Side-chain changes in a nanobody against an antibiotic biosynthesis monooxygenase

The target is an antibiotic biosynthesis monooxygenase from Alteromonadales, possibly a single domain of it: MYCIFATITPKKEHFRDARAAILSILEPTRSETGCNQFDVHTDEEFSVLYLYEQWIDQAALKSHYEKGYTKRVFASYEHWLAKPVDIKSFTLLD

The starting binder is a nanobody, numbered sequentially rather than by an antibody scheme: QLQLQESGPGLVKPSETLSLTCTVSGGLFGSLGSVDGWIRQPPGKGLEWIGHIEFMGLTKYNPSLENRVTISVDTSKNQFSLKLSSVTAADTAVYYCARGDEDDLEIDHRGQGTLVTVSS

This is the structural model for those sequences.
């Protein structure tokens, strides 16, 4: 099980764009072989997007990054984000 | 336009740690399908890959250096760094930070380079 927490910090004027883009890929992402969980959250100020993801292994996550719909999101994010995407990996303890 | 710029001391004593920072501007650290990392060119020799960070945060290092090298990122500052421990005269080189293609490591962007001399 490969778990990640991603923090996506859009420029203020691009929050709605960034939110719409990641939400548009929820269904195809959750249908990918090896996707166990893919949840998108925001804070009370609607300023940052927080993703929790579980994949069966790193290869499954790499396959997700190779999907056309994922590539399109990150291509747009190059123009919309205020900071690099921050990704932390986790081990499920129980 | 994306720019990478090295910073750090140009002189390091033998046995100490070489420490460099790359500041990314005109863009962000971490592009899907690319890697950000470090290369060096010793005097009179070709370029040598030191290591890089993939988009997911996984680091990969040149096996000849792996016991002495650490590459890290500070996303809040849009920077990534190199530490090379226990340096000798053989580590004297021009050091570059660079962005390359994840699959074939072809360099897309490179800093101007900074000379680091290991000398007492």
């Amino acid at each position: 099980m490969y778990c990640i927490f991603a923090t996506i910090t859009p420029k203020k004027e691009h929050f709605r764009d960034a939110r719409a883009a990641i939400l548009s890929i929820l269904e195809p992402t959750r249908s990918e072989t090896g996707c166990n969980q893919f949840d998108v959250h925001t804070d009370e100020e609607f300023s940052v997007l927080y993703l929790y993801e579980q994949w069966i292994d790193q290869a499954a996550l790499k396959s997700h990054y190779e999907k056309g719909y994922t590539k399109r999101v990150f291509a747009s994010y190059e123009h919309w984000l205020a900071k690099p995407v921050d990704i932390k990996s986790f081990t499920l303890l129980d | 336009q994306l720019q990478l710029q090295e910073s750090g001391p140009g002189l390091v004593k033998p046995s100490e740690t070489l420490s460099l920072t790359c500041t990314v501007s005109g863009g962000l650290f971490g592009s899907l399908g690319s890697v950000d990392g470090w290369i060096r060119q010793p005097p009179g020799k070709g370029l040598e890959w030191i290591g890089h960070i993939e988009f997911m945060g996984l680091t990969k290092y040149n096996p000849s250096l792996e016991n002495r090298v650490t590459i890290s990122v500070d996303t809040s500052k849009n920077q990534f760094s190199l530490k090379l421990s226990s340096v000798t005269a053989a580590d004297t080189a021009v050091y570059y930070c660079a962005r390359g293609d994840e699959d074939d490591l072809e360099i897309d962007h490179r800093g101007q380079g900074t000379l680091v001399t290991v000398s007492s």

Every structure and effect described here comes from a computer model's assessment of the interface, not from measurement.

Binder F55, in CDR2, rests against the target's aromatic Y65 and F74. What happens with a change from F to T at position 55?

Result: The variant ranks far lower than the start, and the model cannot place it reliably. Small, polar threonine probably cannot cover the two target rings as phenylalanine does.

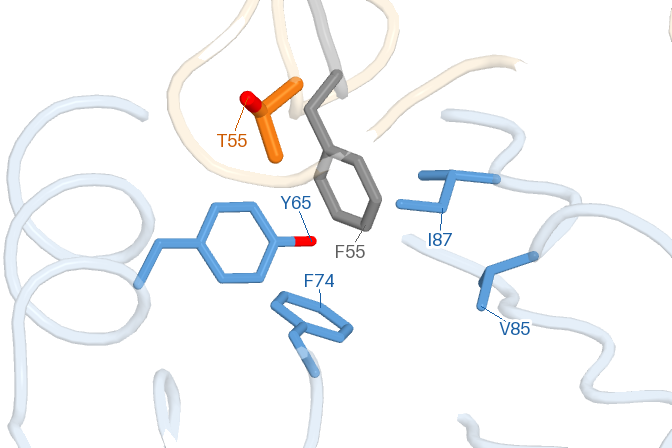
F to T at position 55, with the old side chain in gray, the new one in orange, and target Y65, F74, V85 and I87 in blue. Here and below, any dashes link polar atoms that lie close in one sampled model; only those that persist from model to model count as bonds in the text.

In CDR1, binder L28 lies against L81, K83 and P84 of a target loop. How does L to V at position 28 fare?

Result: The calculation strongly disfavors it and yields no dependable pose. Valine is hydrophobic but shorter, so it may fail to reach the loop.

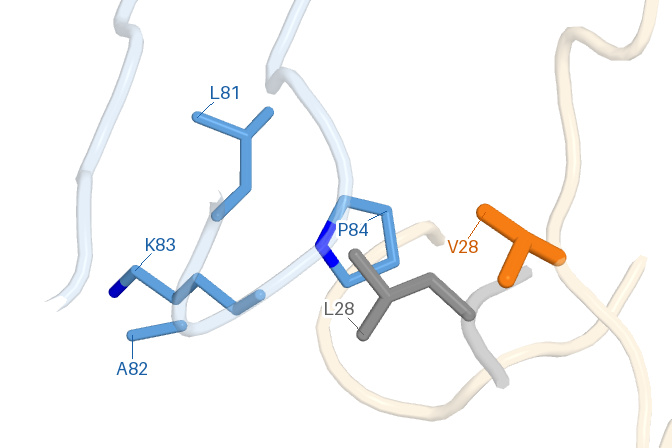
L to V at position 28, beside target L81, A82, K83 and P84.

What if the leucine touching target L81, K83 and P84 becomes aromatic, with L to F at position 28?

Result: This variant underperforms the start in silico, and its placement is uncertain. Phenylalanine has the reach, but its flat ring may fit the loop less well.

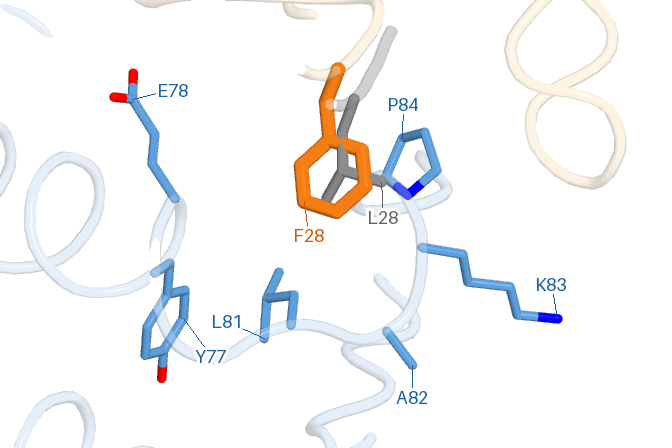
L to F at position 28, with target Y77, E78 and L81 through P84.

Binder S31, in CDR1, forms a hydrogen bond with target E78. What follows from S to E at position 31?

Result: The change is predicted to be very harmful, and no reliable arrangement emerges. A likely cause is that it replaces a hydrogen bond donor with a negative charge beside the negative E78.

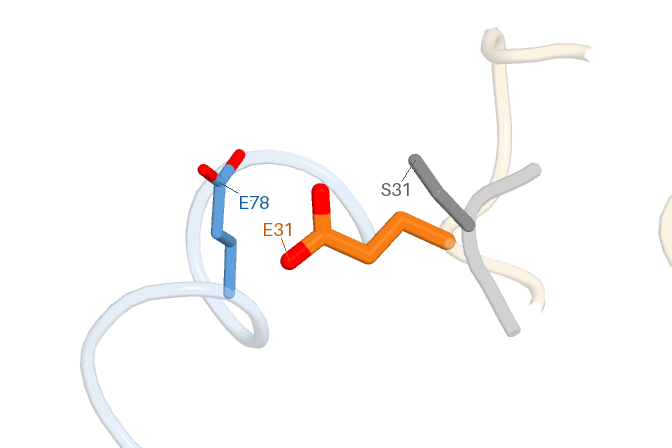
S to E at position 31, next to target E78.

Methionine offers a flexible, unbranched chain where binder L28 meets target L81, K83 and P84. How does L to M at position 28 compare?

Result: It ranks lower than the start, with contacts too uncertain to describe. Hydrophobic character alone seems insufficient, which suggests that leucine's branched shape matters.

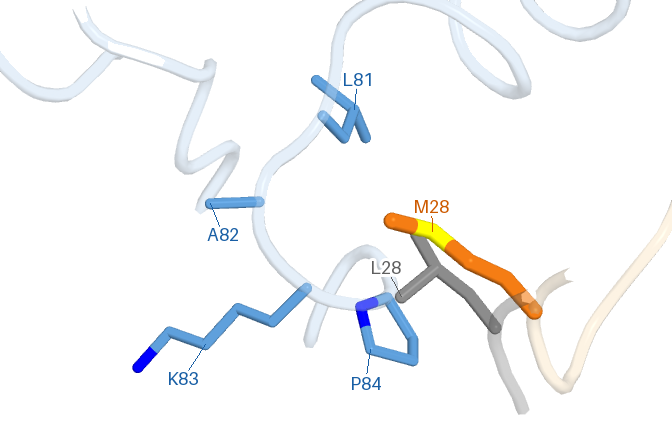
L to M at position 28, against target L81 through P84.

Binder L58, in CDR2, only grazes target Q58. What is the effect of L to I at position 58?

Result: The calculation favors this variant, which replaces the start as the current lead. I58 also just brushes target Q58, so its contacts do not explain the gain.

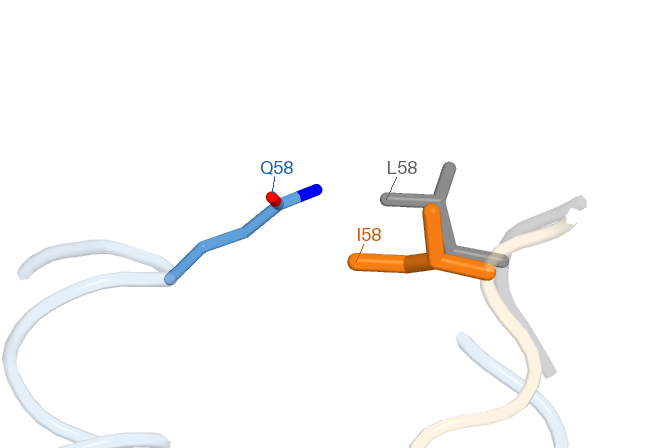
L to I at binder position 58, near target Q58.

In the current lead, which carries I58, binder L32 of CDR1 nestles among the target's helical residues Y65, K71 and F74. What does L to Y at position 32 do?

Result: The variant ranks far lower. Y32 keeps target K71 and F74 and adds A75 and a backbone hydrogen bond to E78, but loses Y65. The salt bridge from binder E102, in CDR3, to target K62 also disappears, suggesting that the larger ring shifts the whole binder.

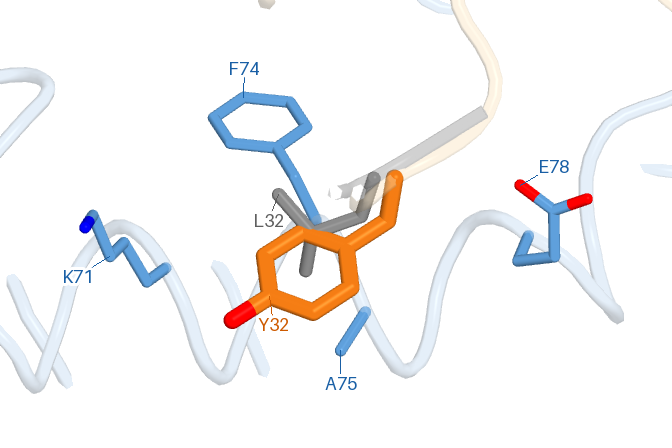
L to Y at position 32, with the old binder laid onto the new pose beside target K71, F74, A75 and E78.

How does the same site, where leucine touches target Y65, K71 and F74, respond to L to W at position 32?

Result: Tryptophan underperforms badly in silico, and the model finds no convincing pose. Its double ring is probably too bulky for the space.

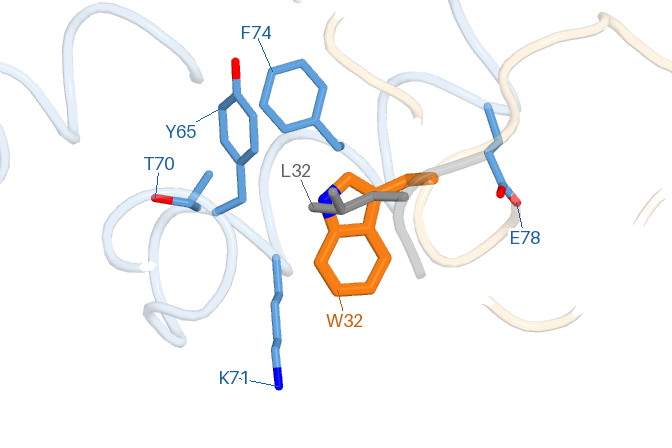
L to W at position 32, among target Y65, T70, K71, F74 and E78.

Binder M56, in CDR2, lies along target L61, K62 and Y65 in the current lead. What happens when M to G at position 56 removes its side chain?

Result: The change is predicted to be harmless, ranking about level, and is not carried forward. G56 only skims target Y2, Y65 and I87, while binder I58 now settles against target Q58. That contact, or glycine's backbone freedom, may offset the lost packing.

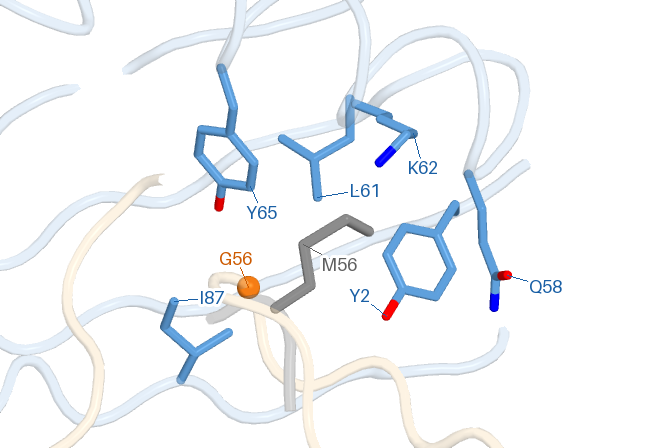
M to G at position 56, with target Y2, Q58, L61, K62, Y65 and I87.

With I58 present, binder F55 touches target I87 as well as Y65 and F74. How does F to T at position 55 fare in this setting?

Result: Once more it ranks far lower and cannot be placed with confidence. This hydrophobic patch apparently still needs more nonpolar surface than threonine supplies.

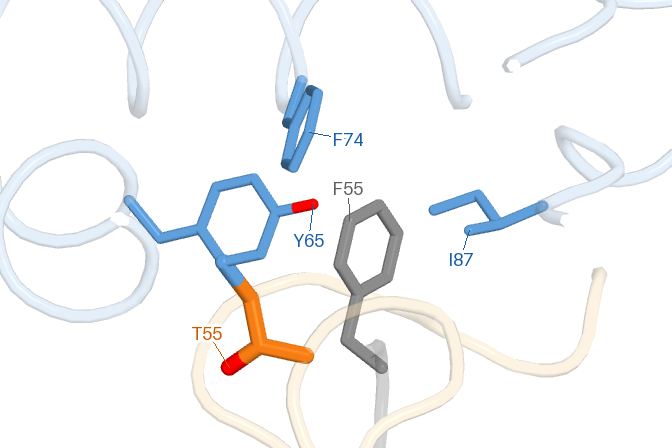
F to T at position 55, facing target Y65, F74 and I87.

What if an aliphatic side chain replaces the ring against target Y65, F74 and I87, through F to L at position 55?

Result: The calculation has no clear preference, and the current lead keeps F55. L55 holds the same target residues, so an aromatic ring seems dispensable. Elsewhere, binder L28 loses target L81, and binder E102 comes near the like-charged target E66.

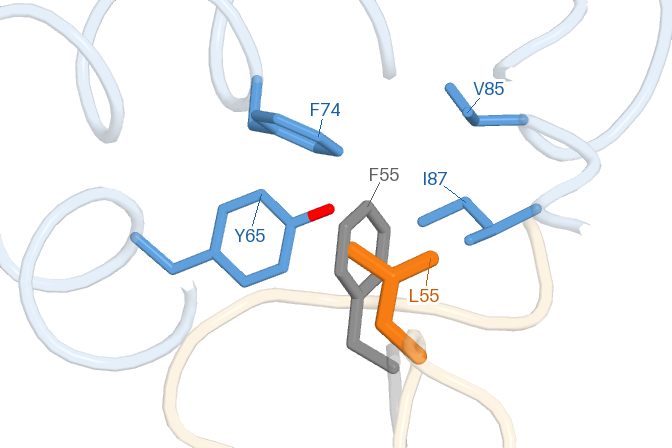
F to L at position 55, with target Y65, F74, V85 and I87.

Binder M56 contacts target L61, K62 and Y65 with an unbranched chain. What comes of M to L at position 56?

Result: The variant ranks lower than the current lead. L56 retains target L61 and Y65 but not K62. Since glycine is tolerated, lost packing alone is an unlikely explanation, and leucine's branch may instead sit awkwardly against the helix.

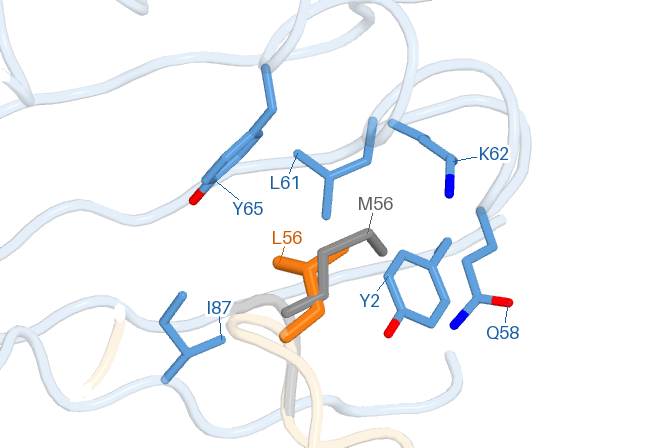
M to L at position 56, near target Y2, Q58, L61, K62, Y65 and I87.

The target residues touching binder L28 are L81, P84 and the positively charged K83. How does L to D at position 28 rank?

Result: It ranks far lower, without a trustworthy pose. Burying a short, charged side chain against nonpolar surface probably costs more than any attraction to K83 returns.

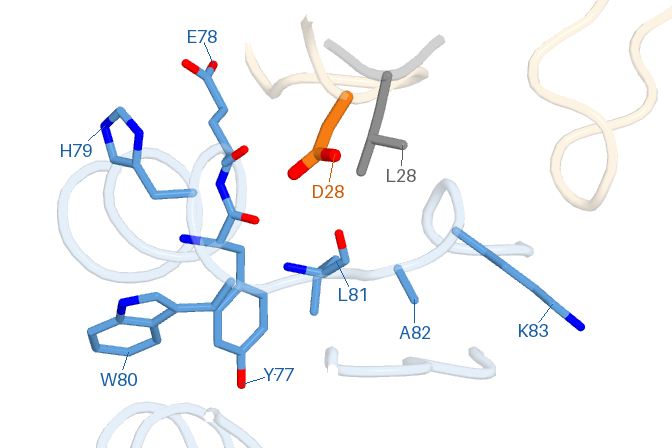
L to D at position 28, with the variant laid onto the earlier design's pose beside target Y77 through K83.

A change from F to Y at position 55 adds a hydroxyl to the ring that meets target Y65, F74 and I87. What is its effect?

Result: It is predicted to be very harmful, and the binder's placement becomes unclear. As both phenylalanine and leucine are accepted, the hydroxyl may crowd the site or be buried without a partner.

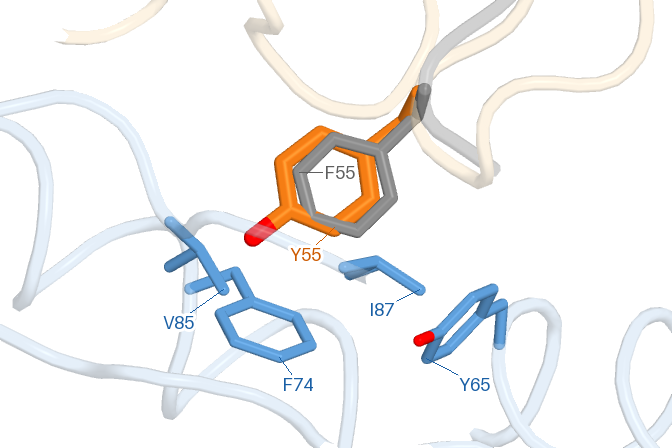
F to Y at position 55, beside target Y65, F74, V85 and I87.

Asparagine is uncharged and close in size to the leucine resting on target L81, K83 and P84. What does L to N at position 28 bring?

Result: The calculation heavily disfavors it and settles on no reliable pose. Short or polar replacements here all cost more than phenylalanine or methionine, suggesting a need for both reach and hydrophobicity.

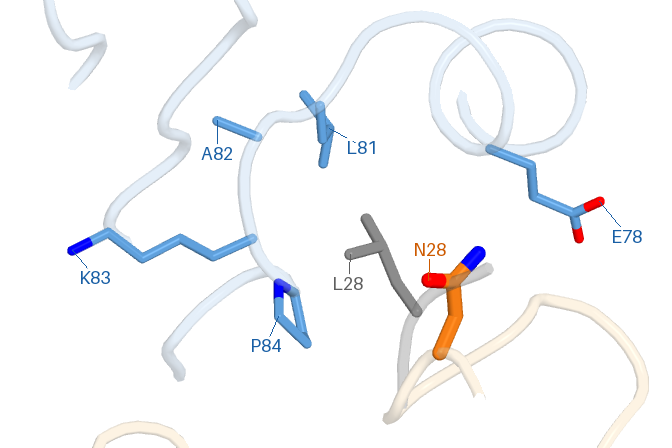
L to N at position 28, with target E78 and L81 through P84.

Binder F29, in CDR1, leans on target P84. How does F to I at position 29 compare with the current lead?

Result: It underperforms in silico, although I29 still touches P84 and binder M56 gains target Y2 and Q58. Aromatic rings often stack well on proline, and isoleucine may not reproduce that fit.

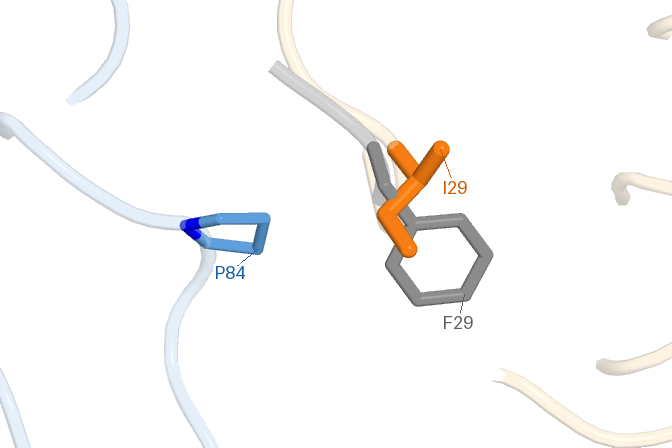
F to I at position 29, against target P84.

What happens when L to F at position 32 puts a nonpolar ring where leucine contacts target Y65, K71 and F74?

Result: The variant ranks lower. Like tyrosine, F32 touches target K71, F74 and A75 and makes a backbone hydrogen bond to E78, while losing Y65. Binder L28 gains target A82, but the salt bridge from binder E102 to target K62 is lost again. Ring bulk, even without a hydroxyl, appears to displace the binder.

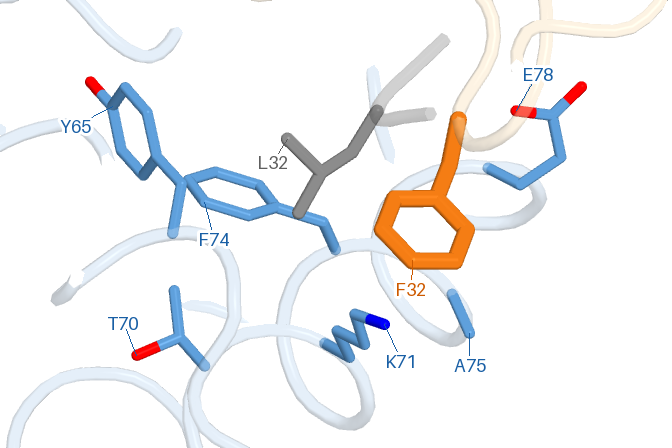
L to F at position 32, among target Y65, T70, K71, F74, A75 and E78.

Binder G57, in CDR2, has no consistent contact with the target. What follows from G to R at position 57?

Result: The change is predicted to be helpful, and R57 joins I58 in the current lead. Arginine forms a hydrogen bond to the backbone of target V85 and lies against I87, while binder M56 gains target Q58. The long side chain probably helps by reaching a strand that glycine cannot engage.

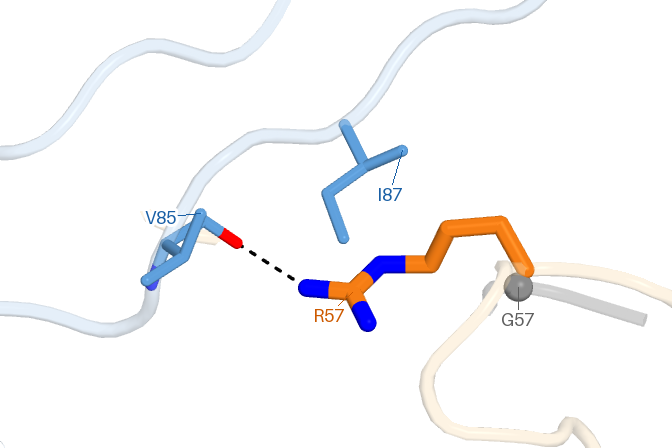
G to R at position 57, beside target V85 and I87.

In the current lead, binder S31 makes only glancing contact with target E78. How does S to V at position 31 fare?

Result: It outperforms the current lead in silico and is kept. V31 sits against E78, plausibly using the nonpolar stem of that side chain and avoiding the repulsion expected from a second glutamate.

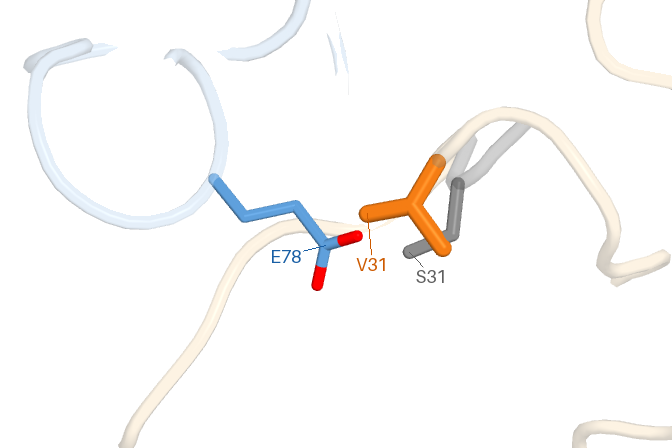
S to V at position 31, next to target E78.

The best design overall combines V31, R57 and I58: QLQLQESGPGLVKPSETLSLTCTVSGGLFGVLGSVDGWIRQPPGKGLEWIGHIEFMRITKYNPSLENRVTISVDTSKNQFSLKLSSVTAADTAVYYCARGDEDDLEIDHRGQGTLVTVSS

It ranks far higher than the start, and its interface is predicted with moderate confidence.

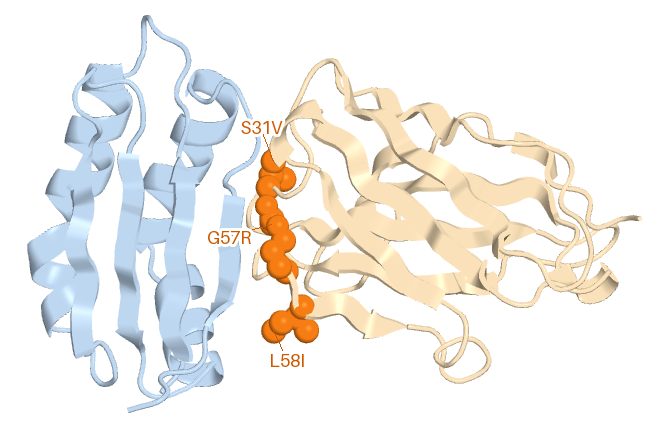
The whole final complex, with the target in pale blue, the binder in pale orange, and side chains that differ from the start as orange spheres.

Against this target, the predictions favor closely fitted hydrophobic side chains at binder positions 28, 32 and 55. Leucine is preferred at 28, on target L81, K83 and P84, and at 32, among target Y65, K71 and F74. Position 55 takes phenylalanine or leucine against target Y65, F74 and I87. Around this core, the calculation prefers phenylalanine at 29 on target P84, valine at 31 on target E78, and arginine at 57 reaching target V85 and I87. Isoleucine is favored at 58 for unclear reasons, and 56 accepts methionine or glycine. The final model also pairs binder E102 with target K62, rests framework T75 and N78 on target P84, and gives T75 a hydrogen bond to target D86, though no variant changes these binder residues.

The predictions argue most strongly against short or polar side chains at 28, glutamate at 31, tyrosine or tryptophan at 32, and threonine or tyrosine at 55. They also disfavor phenylalanine or methionine at 28, isoleucine at 29, phenylalanine at 32 and leucine at 56, so shape appears to matter even when the replacement is hydrophobic.